Editing a minibinder against a Senna tora pathogenesis-related protein

The target is pathogenesis-related protein class 10 from Senna tora.

Target sequence: MGVLTFEKEYTSSVPRDKLFNFLTKDYYQLLPKVAKPIHSVEHVGGSLHKINHVSDGERDSMLQKVEAIDEKNYRYKWSIEKGSDFPKNVEKKSFDTTLYEGPNGGSVAKITASYFYKGDIPPTQQEIQSGEDKGNALFKDIESYLTQTN

Starting binder sequence: MERIKIIMKKVDRKKVEKLFEELKGENSKYYIEGEDLFFKYKIIKNGKVVIKFYIALKKDGELTIEIIAKNEKDIAEGYEIARKWIKKVRKDN

Predicted structure:
């Protein structure tokens, strides 16, 4: 079992409080309206949600878990516990996000992403990029939705 | 600045020592503190450092590889080099 960890940063025009409140309070209820490929979300128990989406024209799902929320520090941790589009050896992805005030009244999201892989060889760069592209697209959908409301 | 960190435990200490000795040279620094092994390595292109590696093997068998580069192309190159190193040092022979 190995862990691949990398940091990434997004700058957004969405104010920090608005983005944080969406991500921690409204996300799973509004996600089908916000993210184009997501058609439904099911609460399956505890902090677990099943996200039903379309990938390359095919129906698919992933299981997401909320690990921790720290409202005072604008930090939240969540994970994808199961996803059919994971690299073959990857068993879990986790994300540790902190939001900061950004330029012009927006926000900056600093994310530490961790891929938990089985075996000894970490995923290839192409396998990492494929999943990261989907995350980037989701962030764009969220930003678009939030800039068109209020 | 791009940064990747890899942490794993299924490594063969002797294979790690062998790798560090093979890579040791003017662009590297290998040192030992107690039972912990530390290796710094850099890749230079056109007189400039383009990729830095910081590698540690702790006495409990945990290997950490940190890769630092300025851009996506160089960090991807560093990551693939680290993957090759991991293949050389893993326990599963």

All structures and outcomes here come from computed predictions of the interface, and no affinity has been measured.

What does K10P do to the binder? K10 sits in a loop and rests against the target's D120. The edit is predicted to be harmless, and the starting design remains the reference. Proline only grazes D120, and the binder's Y79 loses touch with the target's P123, so neither contact seems essential.

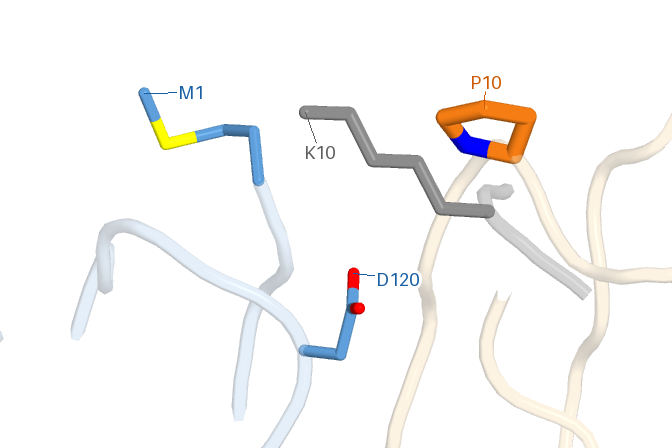
K10P near the target's M1 and D120, with the old side chain in gray, the new one in orange and target residues in blue. In every panel, a dashed line is a polar contact in that particular model; the discussion ignores those that don't recur across predictions.

How does I86Q fare? I86, in the binder's second helix, lies against the target's P122. Predicted affinity falls sharply, and the edit is dropped. The complex cannot be modelled reliably, so the new contacts are unknown, but a polar amide is probably a poor substitute for a hydrophobic side chain beside a proline ring.

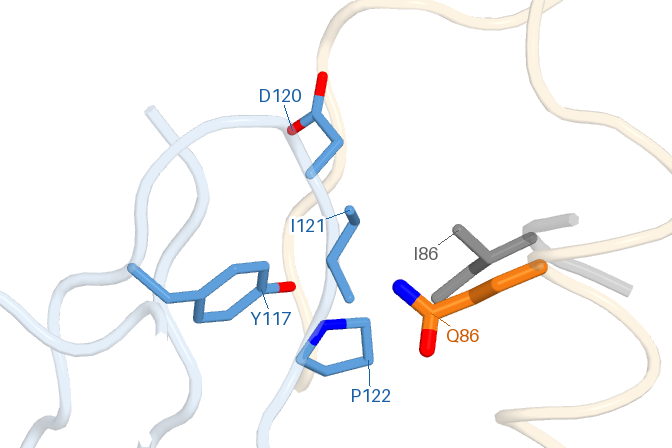
I86Q with the target's Y117, D120, I121 and P122.

What comes of reversing a charge with E72K? E72, in the same helix, has no consistent contact with the target. The edit is predicted to improve binding and becomes part of the reference. The lysine also lacks a steady partner at this step, so the contacts do not explain the gain.

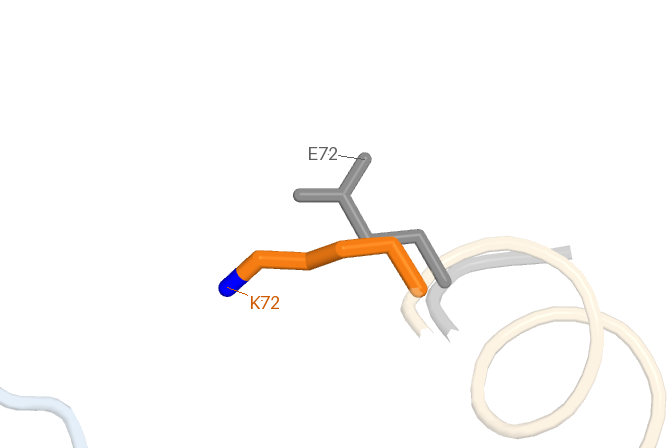
E72K, with no target residue close enough to be drawn.

What happens with E80Y? The binder's helical E80 touches the target's Q125 and hydrogen-bonds to its backbone. The variant scores level with the reference and is not kept. Tyrosine makes no lasting contact, which suggests that the glutamate's bond contributes little.

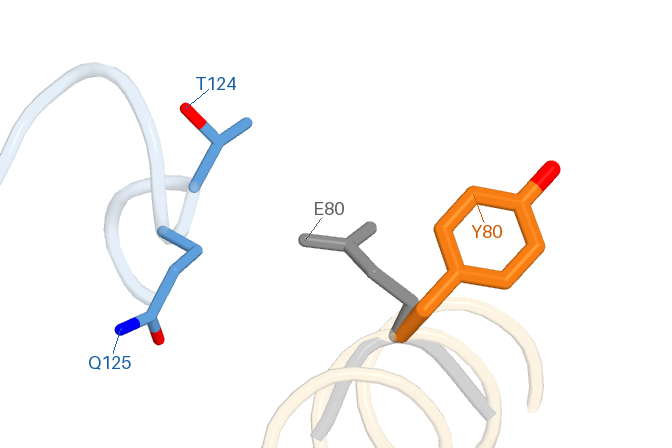
E80Y with the target's T124 and Q125.

And Y79V, one position earlier? Y79 spreads across the target's L4, P122, P123, T124, Q125 and I128, and hydrogen-bonds to the backbone of P123. Predicted affinity rises, and the reference now carries E72K/Y79V. Valine touches only T124. The binder's E80 loses its bond to Q125, and its R83 lets go of P123. In exchange, I4 and I6 on the binder's first strand reach the target's L4, and I6 also meets P122. Removing the bulky ring may let this strand settle closer to the target's hydrophobic side chains.

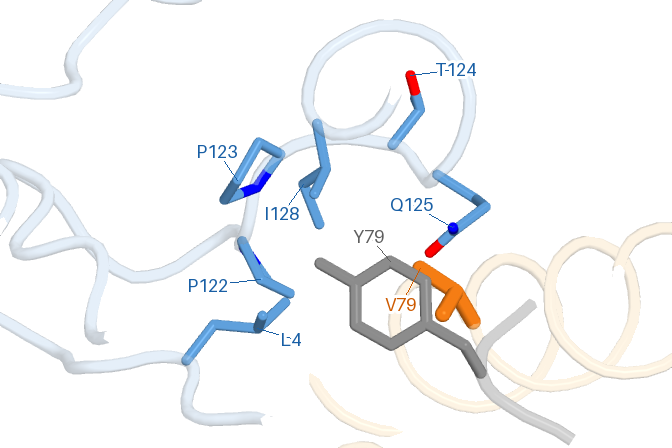
Y79V with the target's L4, P122, P123, T124, Q125 and I128.

What is the effect of A76L? A76, a turn earlier in the helix, sits against the target's Q125. The edit is predicted to diminish binding greatly and is discarded. Leucine still touches Q125, but the binder's I75 comes away from that residue and V79 from T124. A hydrogen bond that K72 makes in the reference, to the target's Q129, also disappears. The larger side chain probably props the helix away from the target.

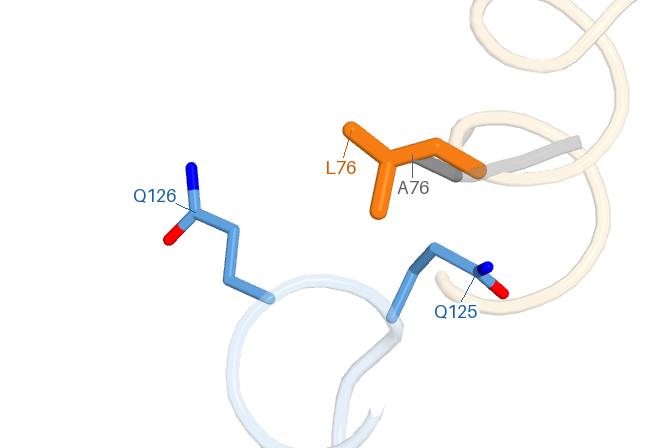
A76L with the target's Q125 and Q126.

Does K5H change anything? K5, in the binder's first strand, pairs backbone to backbone with the target's T5. The variant scores below the reference and is set aside. Histidine keeps the same hydrogen bonding, so the contacts leave the decline unexplained.

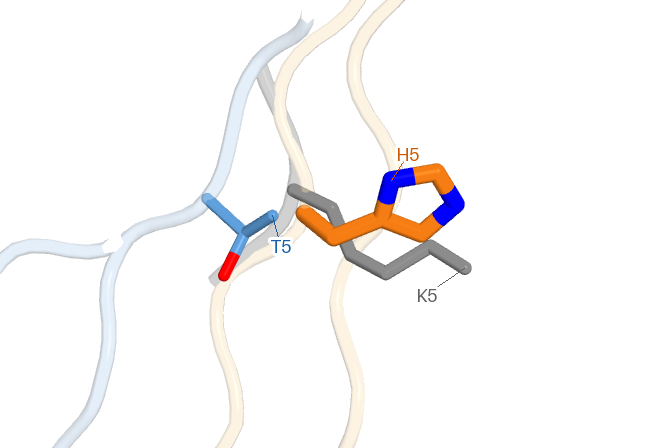
K5H with the target's T5.

How does I86A compare with the reference? Here I86 lies against the target's D120 and P122. The edit is predicted to be harmful and is not retained. Alanine only skims D120, I121 and P122, and the binder's I7 loses its side-chain packing with the target's V3. A methyl group is nonpolar but seems too small to fill the space.

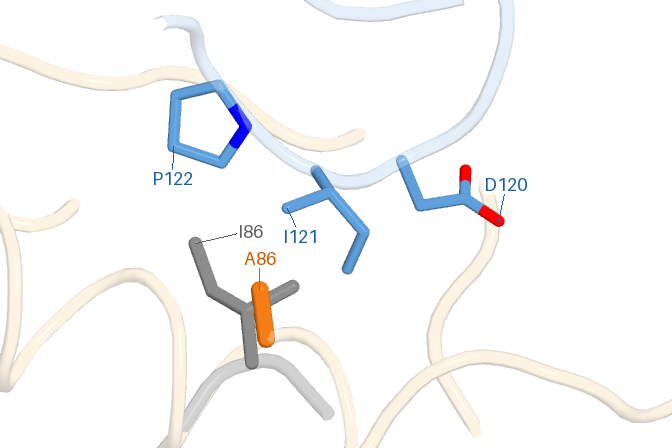
I86A with the target's D120, I121 and P122.

What follows from M8Q? M8, at the end of the binder's first strand, leans on the target's D120. The edit is predicted to boost binding, making E72K/Y79V/M8Q the reference. Glutamine hydrogen-bonds to the target's Y117 and to the backbone of M1 and G119, while nestling against Y117 and D120. The binder's I6 now reaches Y117, and its K9 forms a backbone bond with M1, although R83, K87 and R90 lose contact with the target's I121. An amide can both donate and accept hydrogen bonds, which likely suits these polar groups better than methionine does.

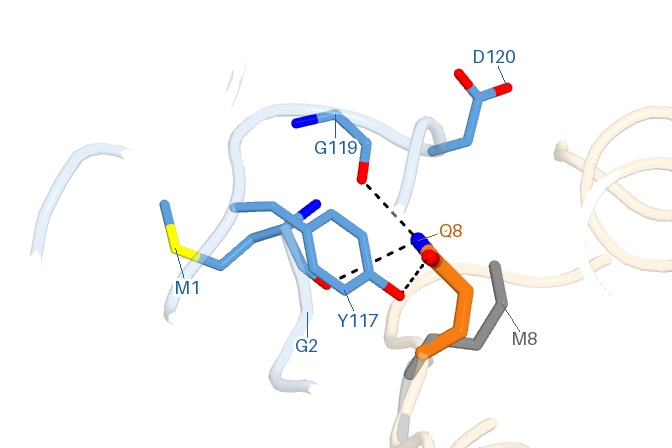
M8Q with the target's M1, G2, Y117, G119 and D120.

What about the charge reversal R83E? R83, in the second helix, hydrogen-bonds to the backbone of the target's P122 and rests on P122 and T124. Predicted affinity falls, so arginine stays. Glutamate retains only the packing with P122. The binder's I4 picks up the target's Q125, but I6 loses Y117 and K72 loses Q129. The likely problem is that glutamate is shorter and cannot donate a hydrogen bond to a backbone carbonyl. Its charge may also sit poorly near the target's D120.

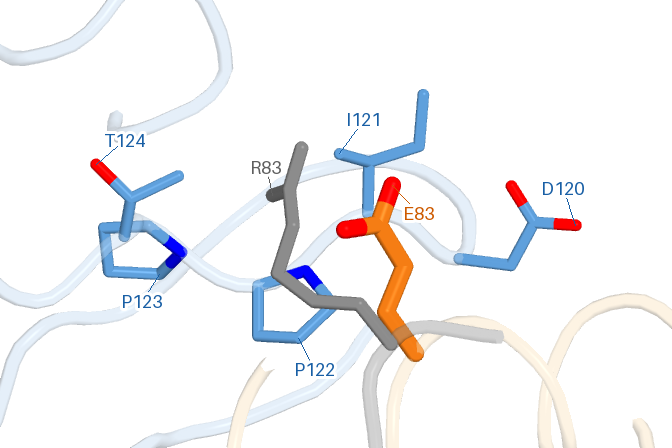
R83E with the target's D120, I121, P122, P123 and T124.

Does I4V make a difference? The binder's I4, in the first strand, touches the target's L4. Predicted affinity holds steady, and the reference is unchanged. Valine still meets L4, so either branched hydrophobic residue appears to serve. The binder's V79 gains contact with the target's Q125, while K72 loses its bond to Q129, hinting that this bond is dispensable.

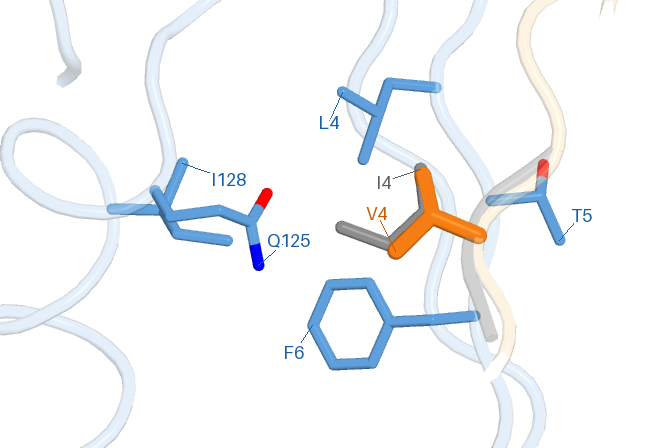
I4V with the target's L4, T5, F6, Q125 and I128.

Where does E80K lead? By this step the binder's E80 merely brushes the target's T124. The edit is predicted to be harmless but is not carried forward. Lysine finds no regular partner, as tyrosine found none, so this position probably lies outside the working interface.

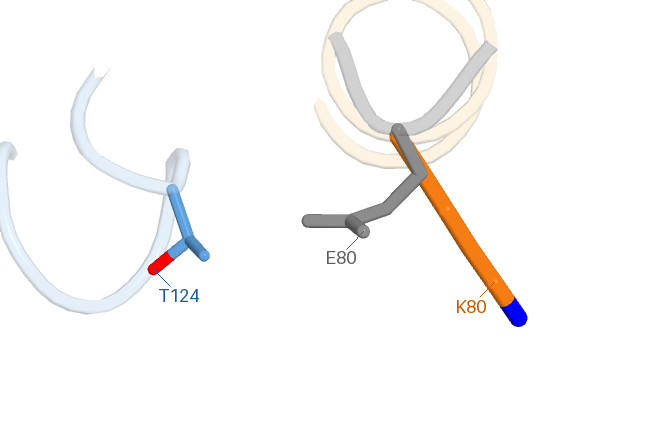
E80K with the target's T124.

What does R90L bring? R90, in a loop after the second helix, lies against the target's D120 and forms a salt bridge with it. The variant scores about the same as the reference, which stands. Leucine keeps the packing without the charge pair. The binder's Q8 trades its bond to the G119 backbone for one to the D120 backbone and stops packing against D120. The binder's R83 and I86 reach the target's I121, while I6 leaves Y117. Either the salt bridge is worth little or these shifts compensate for it.

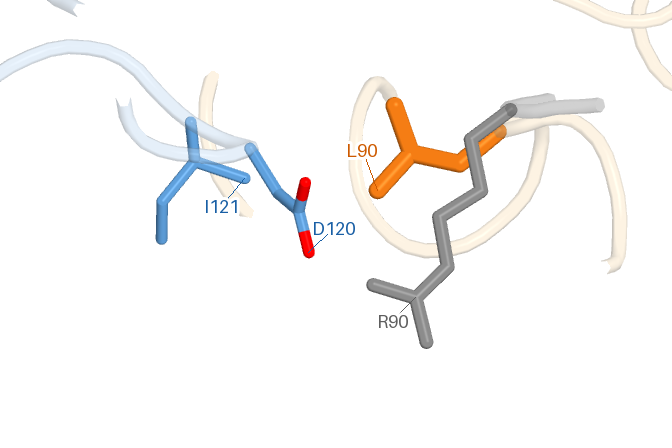
R90L with the target's D120 and I121.

How does I86K turn out? The binder's I86 still rests on the target's D120 and P122. The edit is predicted to impair binding severely and is rejected. Lysine hydrogen-bonds to the target's Y117 and the D120 backbone, but the packing with P122 is gone. The binder's I6 and Q8 no longer lie against Y117, and K9 loses its backbone bond to M1. Together with glutamine and alanine, this suggests that the site needs hydrophobic bulk, which new hydrogen bonds do not replace.

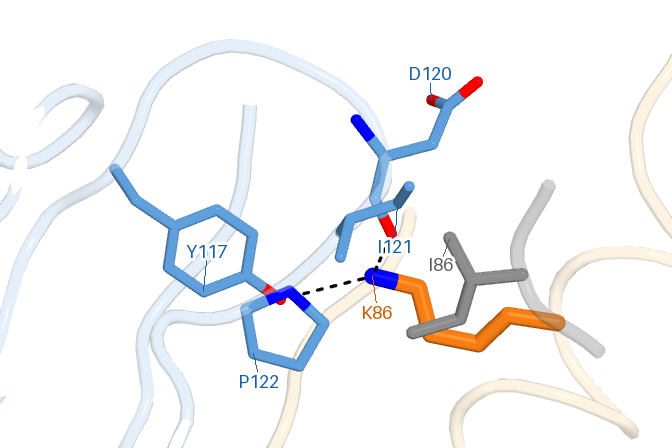
I86K with the target's Y117, D120, I121 and P122.

And R90K? The binder's R90 has both packing and a salt bridge with the target's D120. Predicted affinity is essentially unchanged, and the reference keeps arginine. Lysine preserves both interactions, as might be expected of another long, positive side chain.

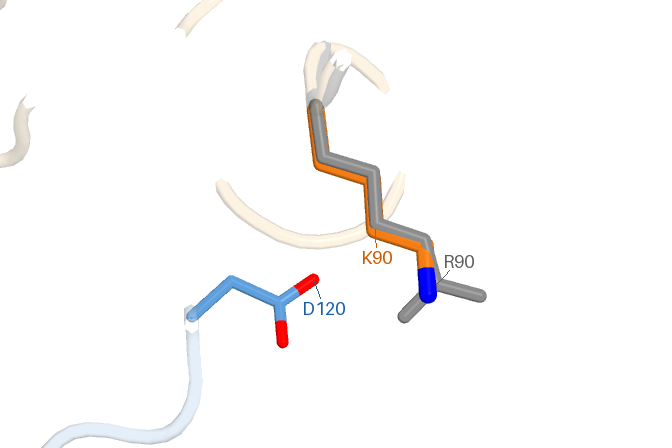
R90K with the target's D120.

What is the result of V79K? The binder's V79 touches the target's T124. The variant scores far below the reference and is not adopted. No dependable arrangement of the complex emerges, so the reason is uncertain. Lysine may bring a charge too near the target's hydrophobic L4 and I128, a region that tolerates tyrosine and favors the smaller valine.

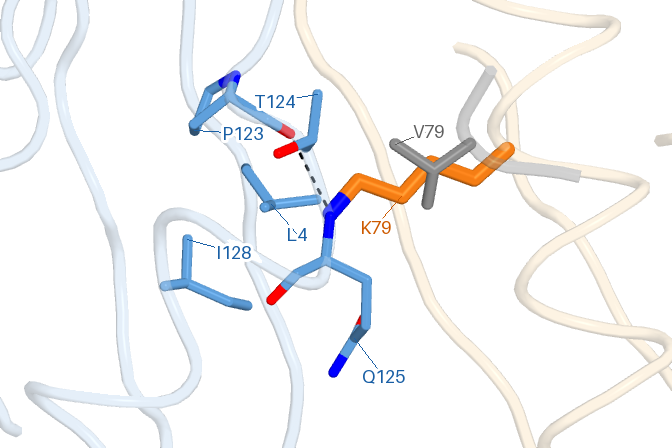
V79K with the target's L4, P123, T124, Q125 and I128.

The best design overall carries M8Q/E72K/Y79V. It scores far above the starting design, and its interface is predicted with confidence.

Final binder sequence: MERIKIIQKKVDRKKVEKLFEELKGENSKYYIEGEDLFFKYKIIKNGKVVIKFYIALKKDGELTIEIIAKNKKDIAEGVEIARKWIKKVRKDN

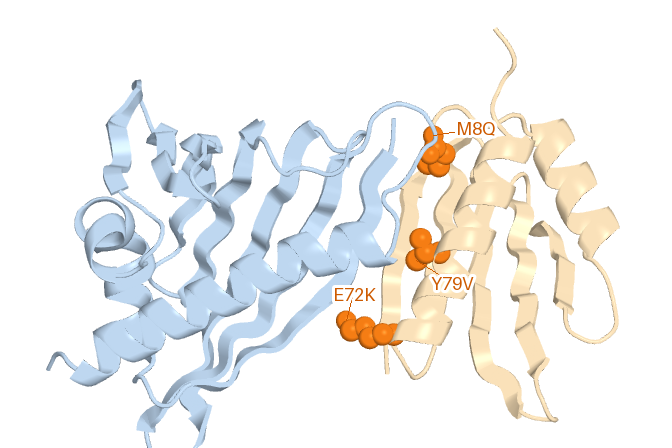
The final complex, with the target in pale blue, the binder in pale orange and side chains that differ from the start as orange spheres.

So what does this target want from a binder? The predictions favor a strand whose backbone pairs with the target's M1, V3 and T5, through binder positions 9, 7 and 5. They favor branched hydrophobic side chains at 4 and 6 against the target's L4, and glutamine at 8 to hydrogen-bond with M1, Y117 and G119.

Along the binder's helix, they favor small residues at 76 and 79, alanine and valine, facing the target's Q125 and T124. Arginine at 83 supplies a hydrogen bond to the P122 backbone, and isoleucine at 86 supplies hydrophobic bulk against P122. Lysine is preferred to glutamate at 72 and to histidine at 5, for unclear reasons. Binder positions 10, 80 and 90 tolerate the substitutions tried. The predictions argue against added bulk at 76, lysine at 79, a negative charge at 83, and a polar or very small side chain at 86.